Side-chain replacements in a minibinder against a DUF4440 protein

The target was a DUF4440 domain-containing protein from Gammaproteobacteria, or possibly one domain of it: MLEQAVYRIGANVQSNLQHAEQLLVLLQSAINQRNWSLFSSCFSEDAVLVNLFGQRLTGPAQLIDYQQQLIDRHQDRVWIYQLLHLQQLDLDTFLINAEQQWYQRGRQHKVGLSCTPLYVAKRQGEKWQICAGNML

The starting design was a 73-residue minibinder: MSSKEILKKYAELYAKEVGGDAVATNHGYFYVVESKKASYELYLTRRSLYIFDDKTGDEVKKISKEEAERIVS

Co-folded model of the target and the binder:
Amino acid sequence: MLEQAVYRIGANVQSNLQHAEQLLVLLQSAINQRNWSLFSSCFSEDAVLVNLFGQRLTGPAQLIDYQQQLIDRHQDRVWIYQLLHLQQLDLDTFLINAEQQWYQRGRQHKVGLSCTPLYVAKRQGEKWQICAGNML
Amino acid sequence: MSSKEILKKYAELYAKEVGGDAVATNHGYFYVVESKKASYELYLTRRSLYIFDDKTGDEVKKISKEEAERIVS
């Protein structure tokens, strides 16, 4: 019982690591391709995020508006996420600590504003979605 | 003073300093300061005011929110 419970928790953490990485890749791709349908799918309908400026954004429409304004002037840049830490809260909820950084396309040099968001992700059927977060 | 007010006043001051104009983006997330020579983006996070050169993306200035508020007060 205990051994199997621990093993199942460990397997869920490893699966959540893969899902967390996939979620960040999807989100990064959506932003860089300006694919707002894909972007919206990375968030729950009731998602609440607080941005770097201390403003609360609710739902995919406000998140899209915010993200567009950050990137619209800079078509020559790419937005990159790096997973820093993952913590499983329960079987279908994890915390993602990531670094988000802007780079000049084709270069390794950091440009512009960066932050280290903390996201809460929850499982929705076969998919994982961000439902809450705070930029730091 | 509100964060929006600090950012607006600082952007206007910086515009005068560089001989340009300050324009808010939609919802005031950041400001663009445009002069004859250069373009800048100004951001006020919860902790710091940043100025980036628009073309290079390099940080031109970073000061605390408290210092920014003192300057514009």

The site on the target combined a helical stretch bearing Tyr66, Gln69 and Leu70 with neighboring strands and loops. The loops offered nonpolar surface at Leu52, Phe53 and Leu113, and polar side chains at Arg73 and His74. All structures here were modeled, and every statement about binding is a prediction from those models, with nothing measured. Each trial made replacements in the binder and was compared with the current lead, the best design up to that point.

Trial 1 combined Tyr29→Ser and Arg46→His, both in binder loops. Tyr29 had rested against the target's Phe53, Gln55, Tyr66 and Gln69. Arg46 had paired its backbone with the target's Leu52, lain against Gly54, and hydrogen-bonded to Asn134 and the backbone of Met135. The pair was expected to hurt binding badly, and the complex could not be modeled reliably. Serine offers little packing surface and histidine lacks arginine's reach, so either could have been responsible.

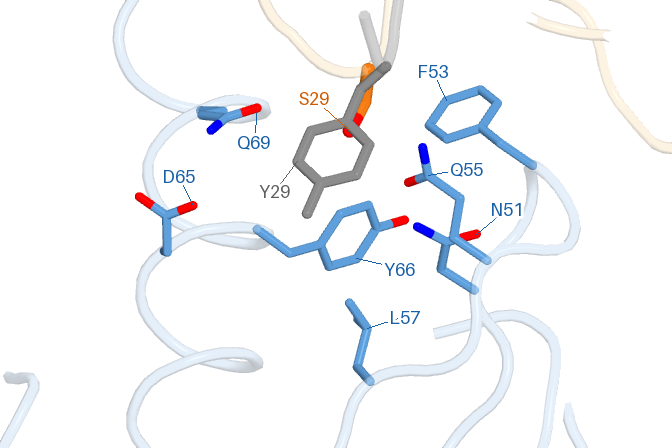
Tyr29→Ser near the target's Phe53, Gln55, Tyr66 and Gln69, with the old side chain gray, the new one orange and target residues blue. Only one of the repeated predictions is pictured each time, with dashes for its possible hydrogen bonds; the text follows the consensus of the predictions, so the two can differ.

Trial 2 made Arg46→Leu alone, at the residue that reached the target's Asn134 and Met135. This was expected to hurt. Leu46 only grazed the target's Leu52 and Gly54, and the hydrogen bonds were gone. Binder Phe30 gained contact with Phe53, but Tyr29 and Tyr43 each lost some packing. The position probably needed a long side chain with hydrogen-bond donors at its tip.

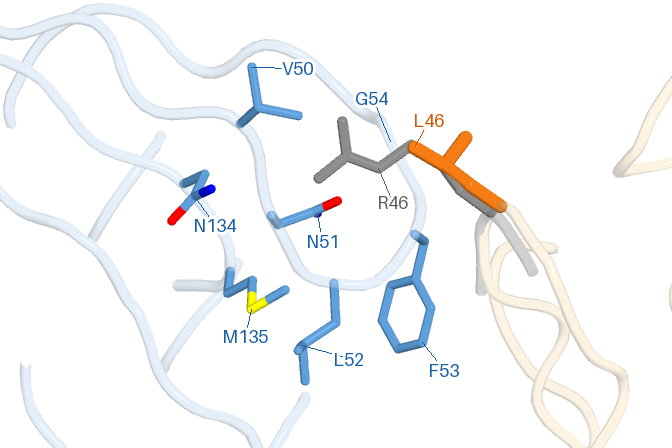
Arg46→Leu beside the target's Leu52, Gly54, Asn134 and Met135.

In trial 3, Tyr43→Leu changed a residue on the binder's third strand that had lain against the target's Phe53 and Leu113. A large loss of binding was predicted. Leu43 kept Phe53 but not Leu113. Despite new contacts elsewhere, binder Tyr29 left the target's Tyr66 and Gln69, and binder Val32 left Arg73. Leucine was probably too short to bridge the nonpolar patch.

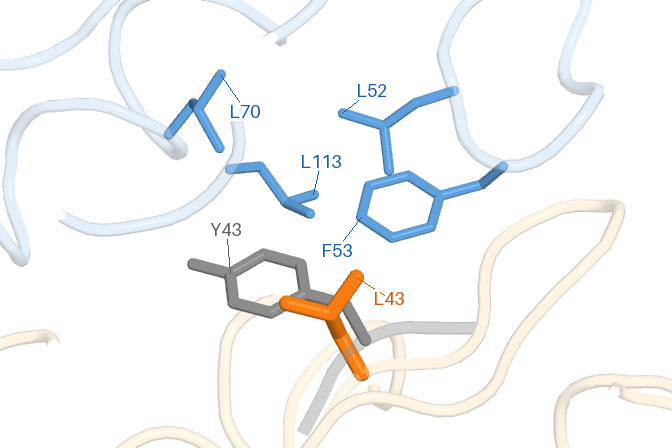
Tyr43→Leu among the target's Leu52, Phe53, Leu70 and Leu113.

Trial 4 made Asp54→Ser in a binder loop. The aspartate had formed a salt bridge with the target's Arg73 and a hydrogen bond with His74, while its backbone bonded to Arg77. The replacement was expected to hurt severely, and no dependable bound arrangement emerged. Serine is shorter and neutral, so it presumably could not satisfy this basic patch as a carboxylate did.

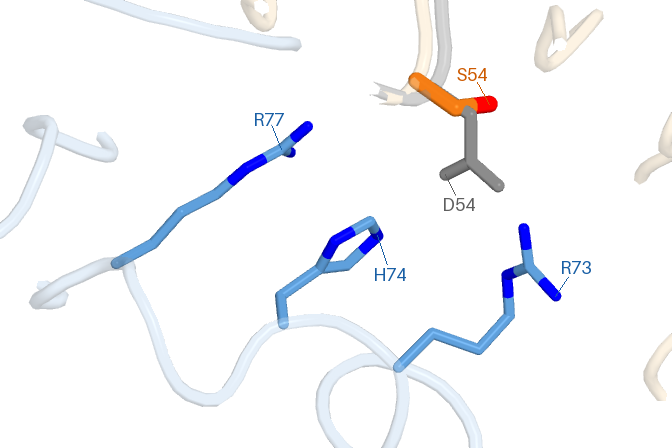
Asp54→Ser facing the target's Arg73, His74 and Arg77.

Trial 5 paired Tyr29→Leu with Leu42→Ile. Tyr29 had covered the target's Phe53, Gln55, Tyr66 and Gln69, whereas Leu42, on the third strand, had no lasting contact with the target. Together they were expected to help, and both entered the current lead. Leu29 kept Phe53, Tyr66 and Gln69 but gave up Gln55, and Ile42 remained out of contact. Leucine may have fitted the hollow more neatly, and β-branched isoleucine generally suits strands, but neither replacement was tested alone.

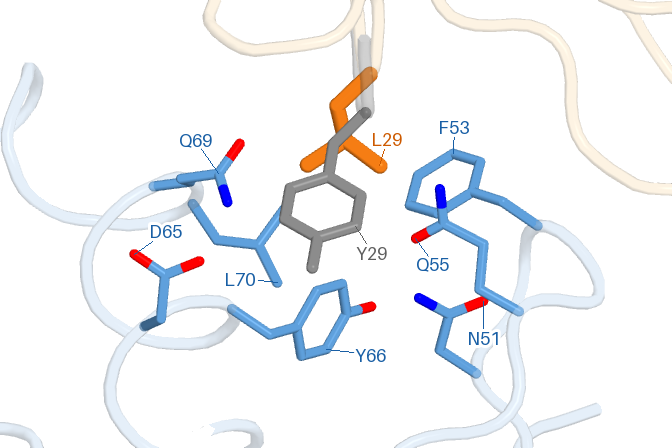
Tyr29→Leu among the target's Phe53, Gln55, Tyr66, Gln69 and Leu70.

Trial 6 replaced two binder aromatics through Phe30→Leu and Phe52→Leu. Phe30, in a loop, had leaned on the target's Arg73, and Phe52, on the fourth strand, had covered the target's Gly112 and Leu113. This combination was expected to hurt greatly. The binder's placement became uncertain, leaving no new contacts to interpret. Flat rings lie well against arginine and against the exposed backbone of glycine, and losing either fit could have mattered.

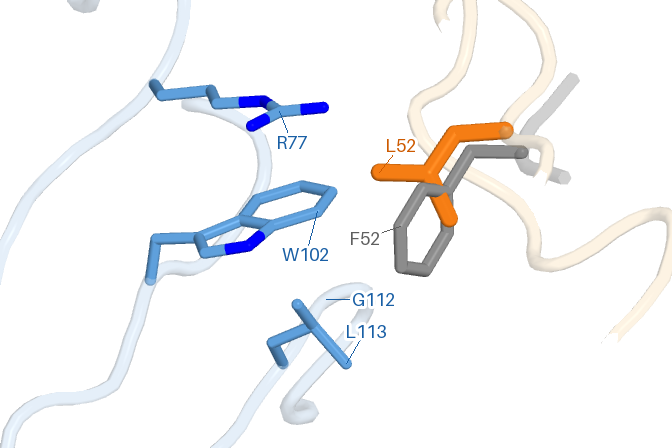
Phe52→Leu near the target's Arg77, Trp102, Gly112 and Leu113.

Trial 7 took Phe30→Leu by itself, removing the ring that lay on the target's Arg73. It was expected to hurt, though less than the pair had. Leu30 made only glancing contact with Arg73, while binder Leu29 picked up Gln55. The arginine seemed to prefer an aromatic partner, and the comparison suggested that Phe52→Leu had added damage of its own in trial 6.

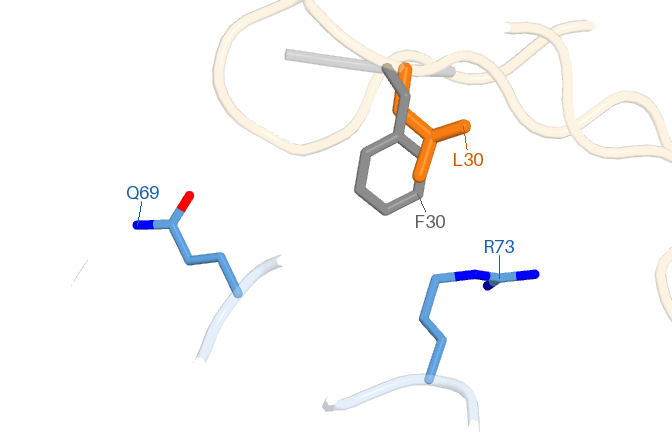
Phe30→Leu beside the target's Gln69 and Arg73.

Trial 8 introduced Gly57→Pro in a binder loop, where glycine had made a backbone-to-backbone hydrogen bond with the target's Gly112. Predicted binding fell sharply, and the model gave no trustworthy complex. Proline has no amide hydrogen to donate and tightly restricts the backbone, either of which could have disrupted this pairing.

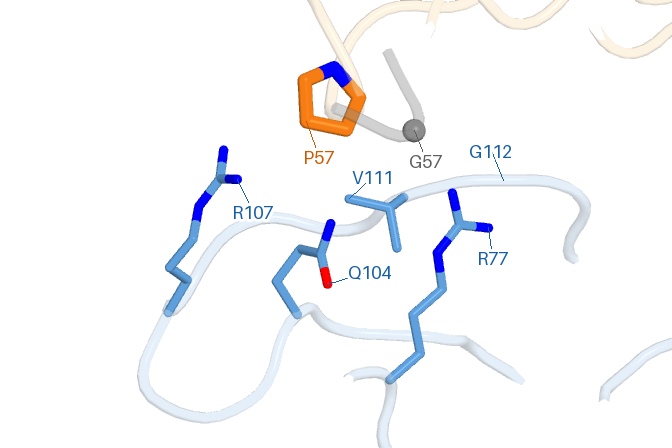
Gly57→Pro laid onto the earlier design's pose, near the target's Gln104, Val111 and Gly112.

Trial 9 joined Asn26→Thr with Arg46→Gly. In the current lead, Asn26 on the first strand only brushed the target's Gln69. Arg46 lay against the target's Phe53 and Gly54 and bonded to Leu52, Asn134 and Met135. The two were expected to hurt heavily, and the binder could not be placed with confidence. Removing the arginine side chain was the likelier cause, given trial 2, although threonine may have contributed.

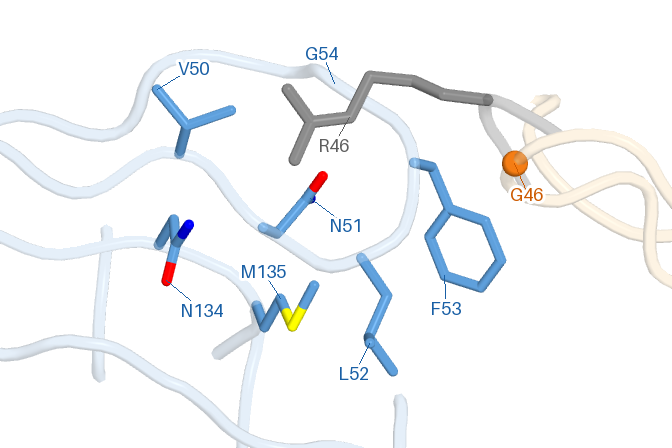
Arg46→Gly near the target's Leu52, Phe53, Gly54, Asn134 and Met135.

Trial 10 made Val23→Lys on the binder's first strand, at a position with no persistent target contact. This replacement was expected to help and was carried into the current lead. Lys23 also stayed clear of the target, so the contacts did not explain the gain.

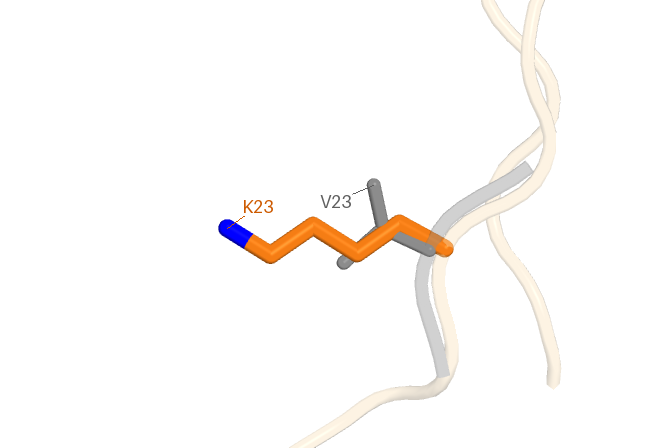
Val23→Lys, with no target residue close enough to be drawn.

Trial 11 combined Tyr43→Phe and Asp58→Leu. Tyr43 had spanned the target's Phe53 and Leu113, and Asp58, in a binder loop, had hydrogen-bonded to the target's His109. The prediction was for much weaker binding. Phe43 kept the same packing partners, while Leu58 merely skimmed His109 and Lys110. Binder His27 and Leu29 both lost the target's Gln69, and Leu29 lost Tyr66 too. The broken hydrogen bond was a plausible cause, but the missing tyrosine hydroxyl could not be ruled out.

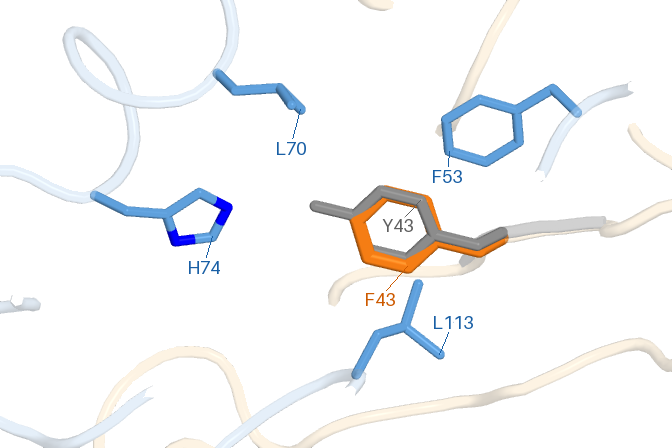
Tyr43→Phe among the target's Phe53, Leu70, His74 and Leu113.

In trial 12, Leu44→Met altered a third-strand residue that had only a marginal contact with the target's Phe53. It was expected to hurt a great deal, and no reliable complex was obtained. So faint a contact did not account for this. Leucine may have supported the binder's own structure between Tyr43 and Arg46 better than the more flexible methionine.

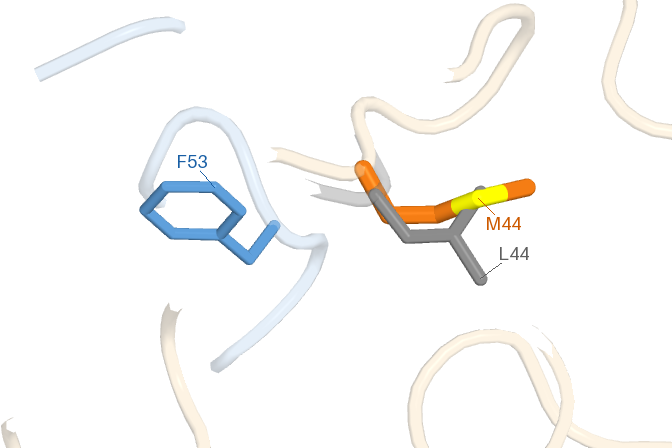
Leu44→Met near the target's Phe53.

Trial 13 made Gly20→Lys in a binder loop, at a residue without any steady hold on the target. The change was expected to help, and it became part of the current lead. Lys20 made no lasting contact either. Elsewhere, binder Glu41 gained packing against the target's Arg73 and binder His27 lost it against Gln69. Any benefit was probably indirect, and these shifts did not clearly explain it.

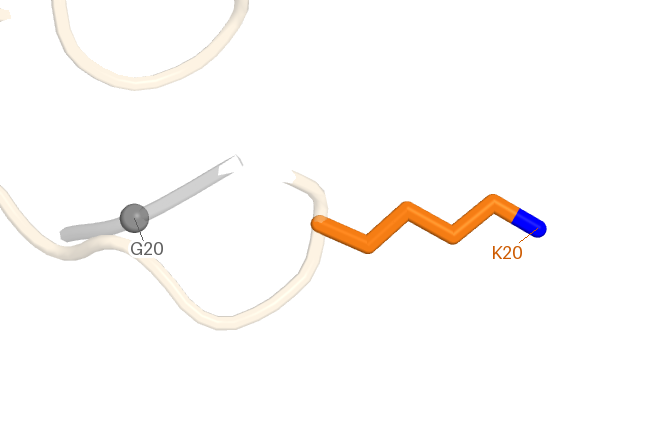
Gly20→Lys, with the old binder laid onto the new pose and no target residue near enough to be drawn.

Trial 14 tested Leu29→Phe. In the current lead, this loop leucine nestled among the target's Phe53, Tyr66, Gln69 and Leu70. The replacement was expected to hurt. Phe29 traded Leu70 for Gln55, taking the same partners as the original tyrosine, and binder Arg46 lost its contact with Phe53. A branched aliphatic side chain apparently settled toward Leu70 better than a ring did, which was also consistent with trial 5.

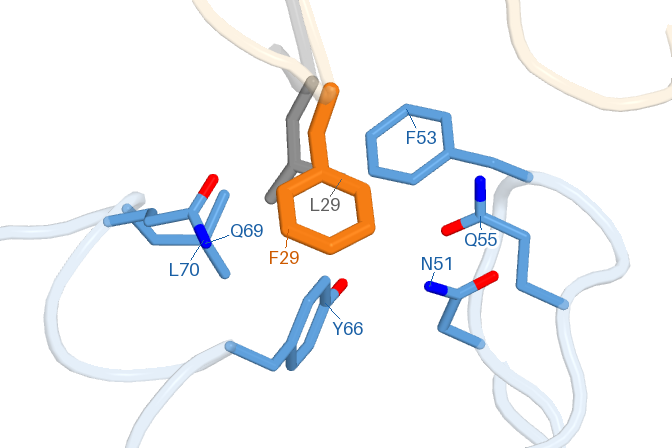
Leu29→Phe among the target's Phe53, Gln55, Tyr66, Gln69 and Leu70.

Trial 15 made Gly28→Gln in the same binder loop, where glycine had scarcely reached the target's Gln69. This was expected to make little difference, and the current lead was retained. Gln28 both packed against Gln69 and hydrogen-bonded to it. Such a bond may have done little more than replace bonds to water, while costing a flexible side chain its freedom.

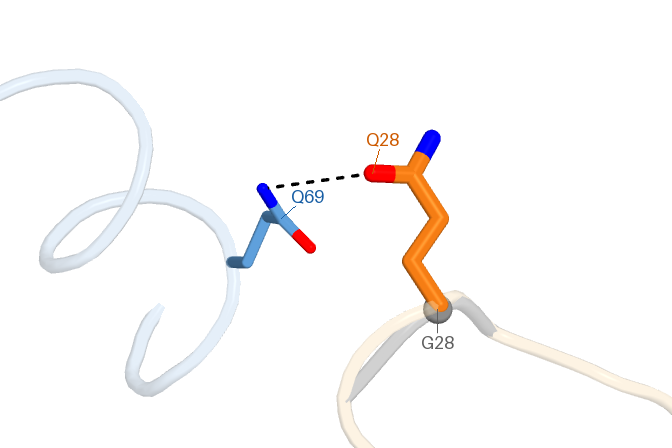
Gly28→Gln beside the target's Gln69.

Trial 16 made Phe52→Gln, replacing the fourth-strand ring that covered the target's Gly112 and Leu113. It was expected to hurt considerably. Gln52 hydrogen-bonded to the target's Arg77 and the backbone of Gly112, but the packing vanished. Binder Arg46 also lost Phe53 and its bonds to the backbones of Asn51 and Met135. The new polar contacts probably could not replace a broad aromatic face, in keeping with the leucine result in trial 6.

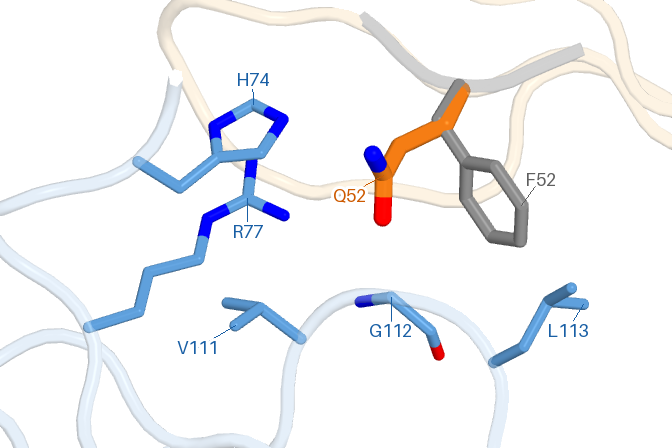
Phe52→Gln near the target's Arg77, Gly112 and Leu113.

The best design overall came from trial 13 and carried Gly20→Lys, Val23→Lys, Tyr29→Leu and Leu42→Ile. It was predicted to bind far better than the starting design, and its interface was modeled with confidence.

Its sequence was: MSSKEILKKYAELYAKEVGKDAKATNHGLFYVVESKKASYEIYLTRRSLYIFDDKTGDEVKKISKEEAERIVS

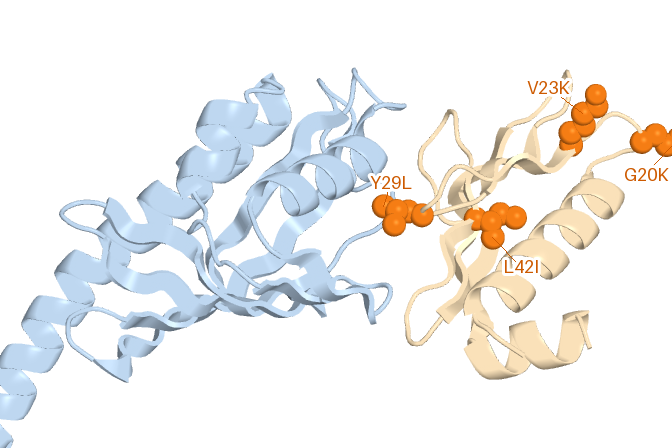
The whole final complex, with the target pale blue, the binder pale orange and side chains that differ from the start as orange spheres.

For this target, the predictions favored nonpolar packing flanked by well-matched polar residues. Binder Leu29 suited the hollow formed by the target's Phe53, Tyr66, Gln69 and Leu70 better than phenylalanine did. Aromatic rings were favored at binder position 30 against the target's Arg73, at 43 across Phe53 and Leu113, and at 52 over Gly112 and Leu113. Binder Arg46 supplied long-reaching donors for the target's Asn134 and nearby backbone, Asp54 supplied negative charge for Arg73 and His74, and Gly57 paired with the backbone of Gly112. Binder Val32, Glu41, Thr45 and Tyr50 completed the interface but were never varied.

The predictions argued against trading those rings for smaller or polar residues, shortening Arg46, neutralizing Asp54, or placing proline at 57 or methionine at 44. They also disfavored changing Tyr43 and Asp58 together to phenylalanine and leucine. An added hydrogen bond did not by itself improve predicted binding, whereas lysines at binder positions 20 and 23, outside the interface, did so for reasons the contacts left open.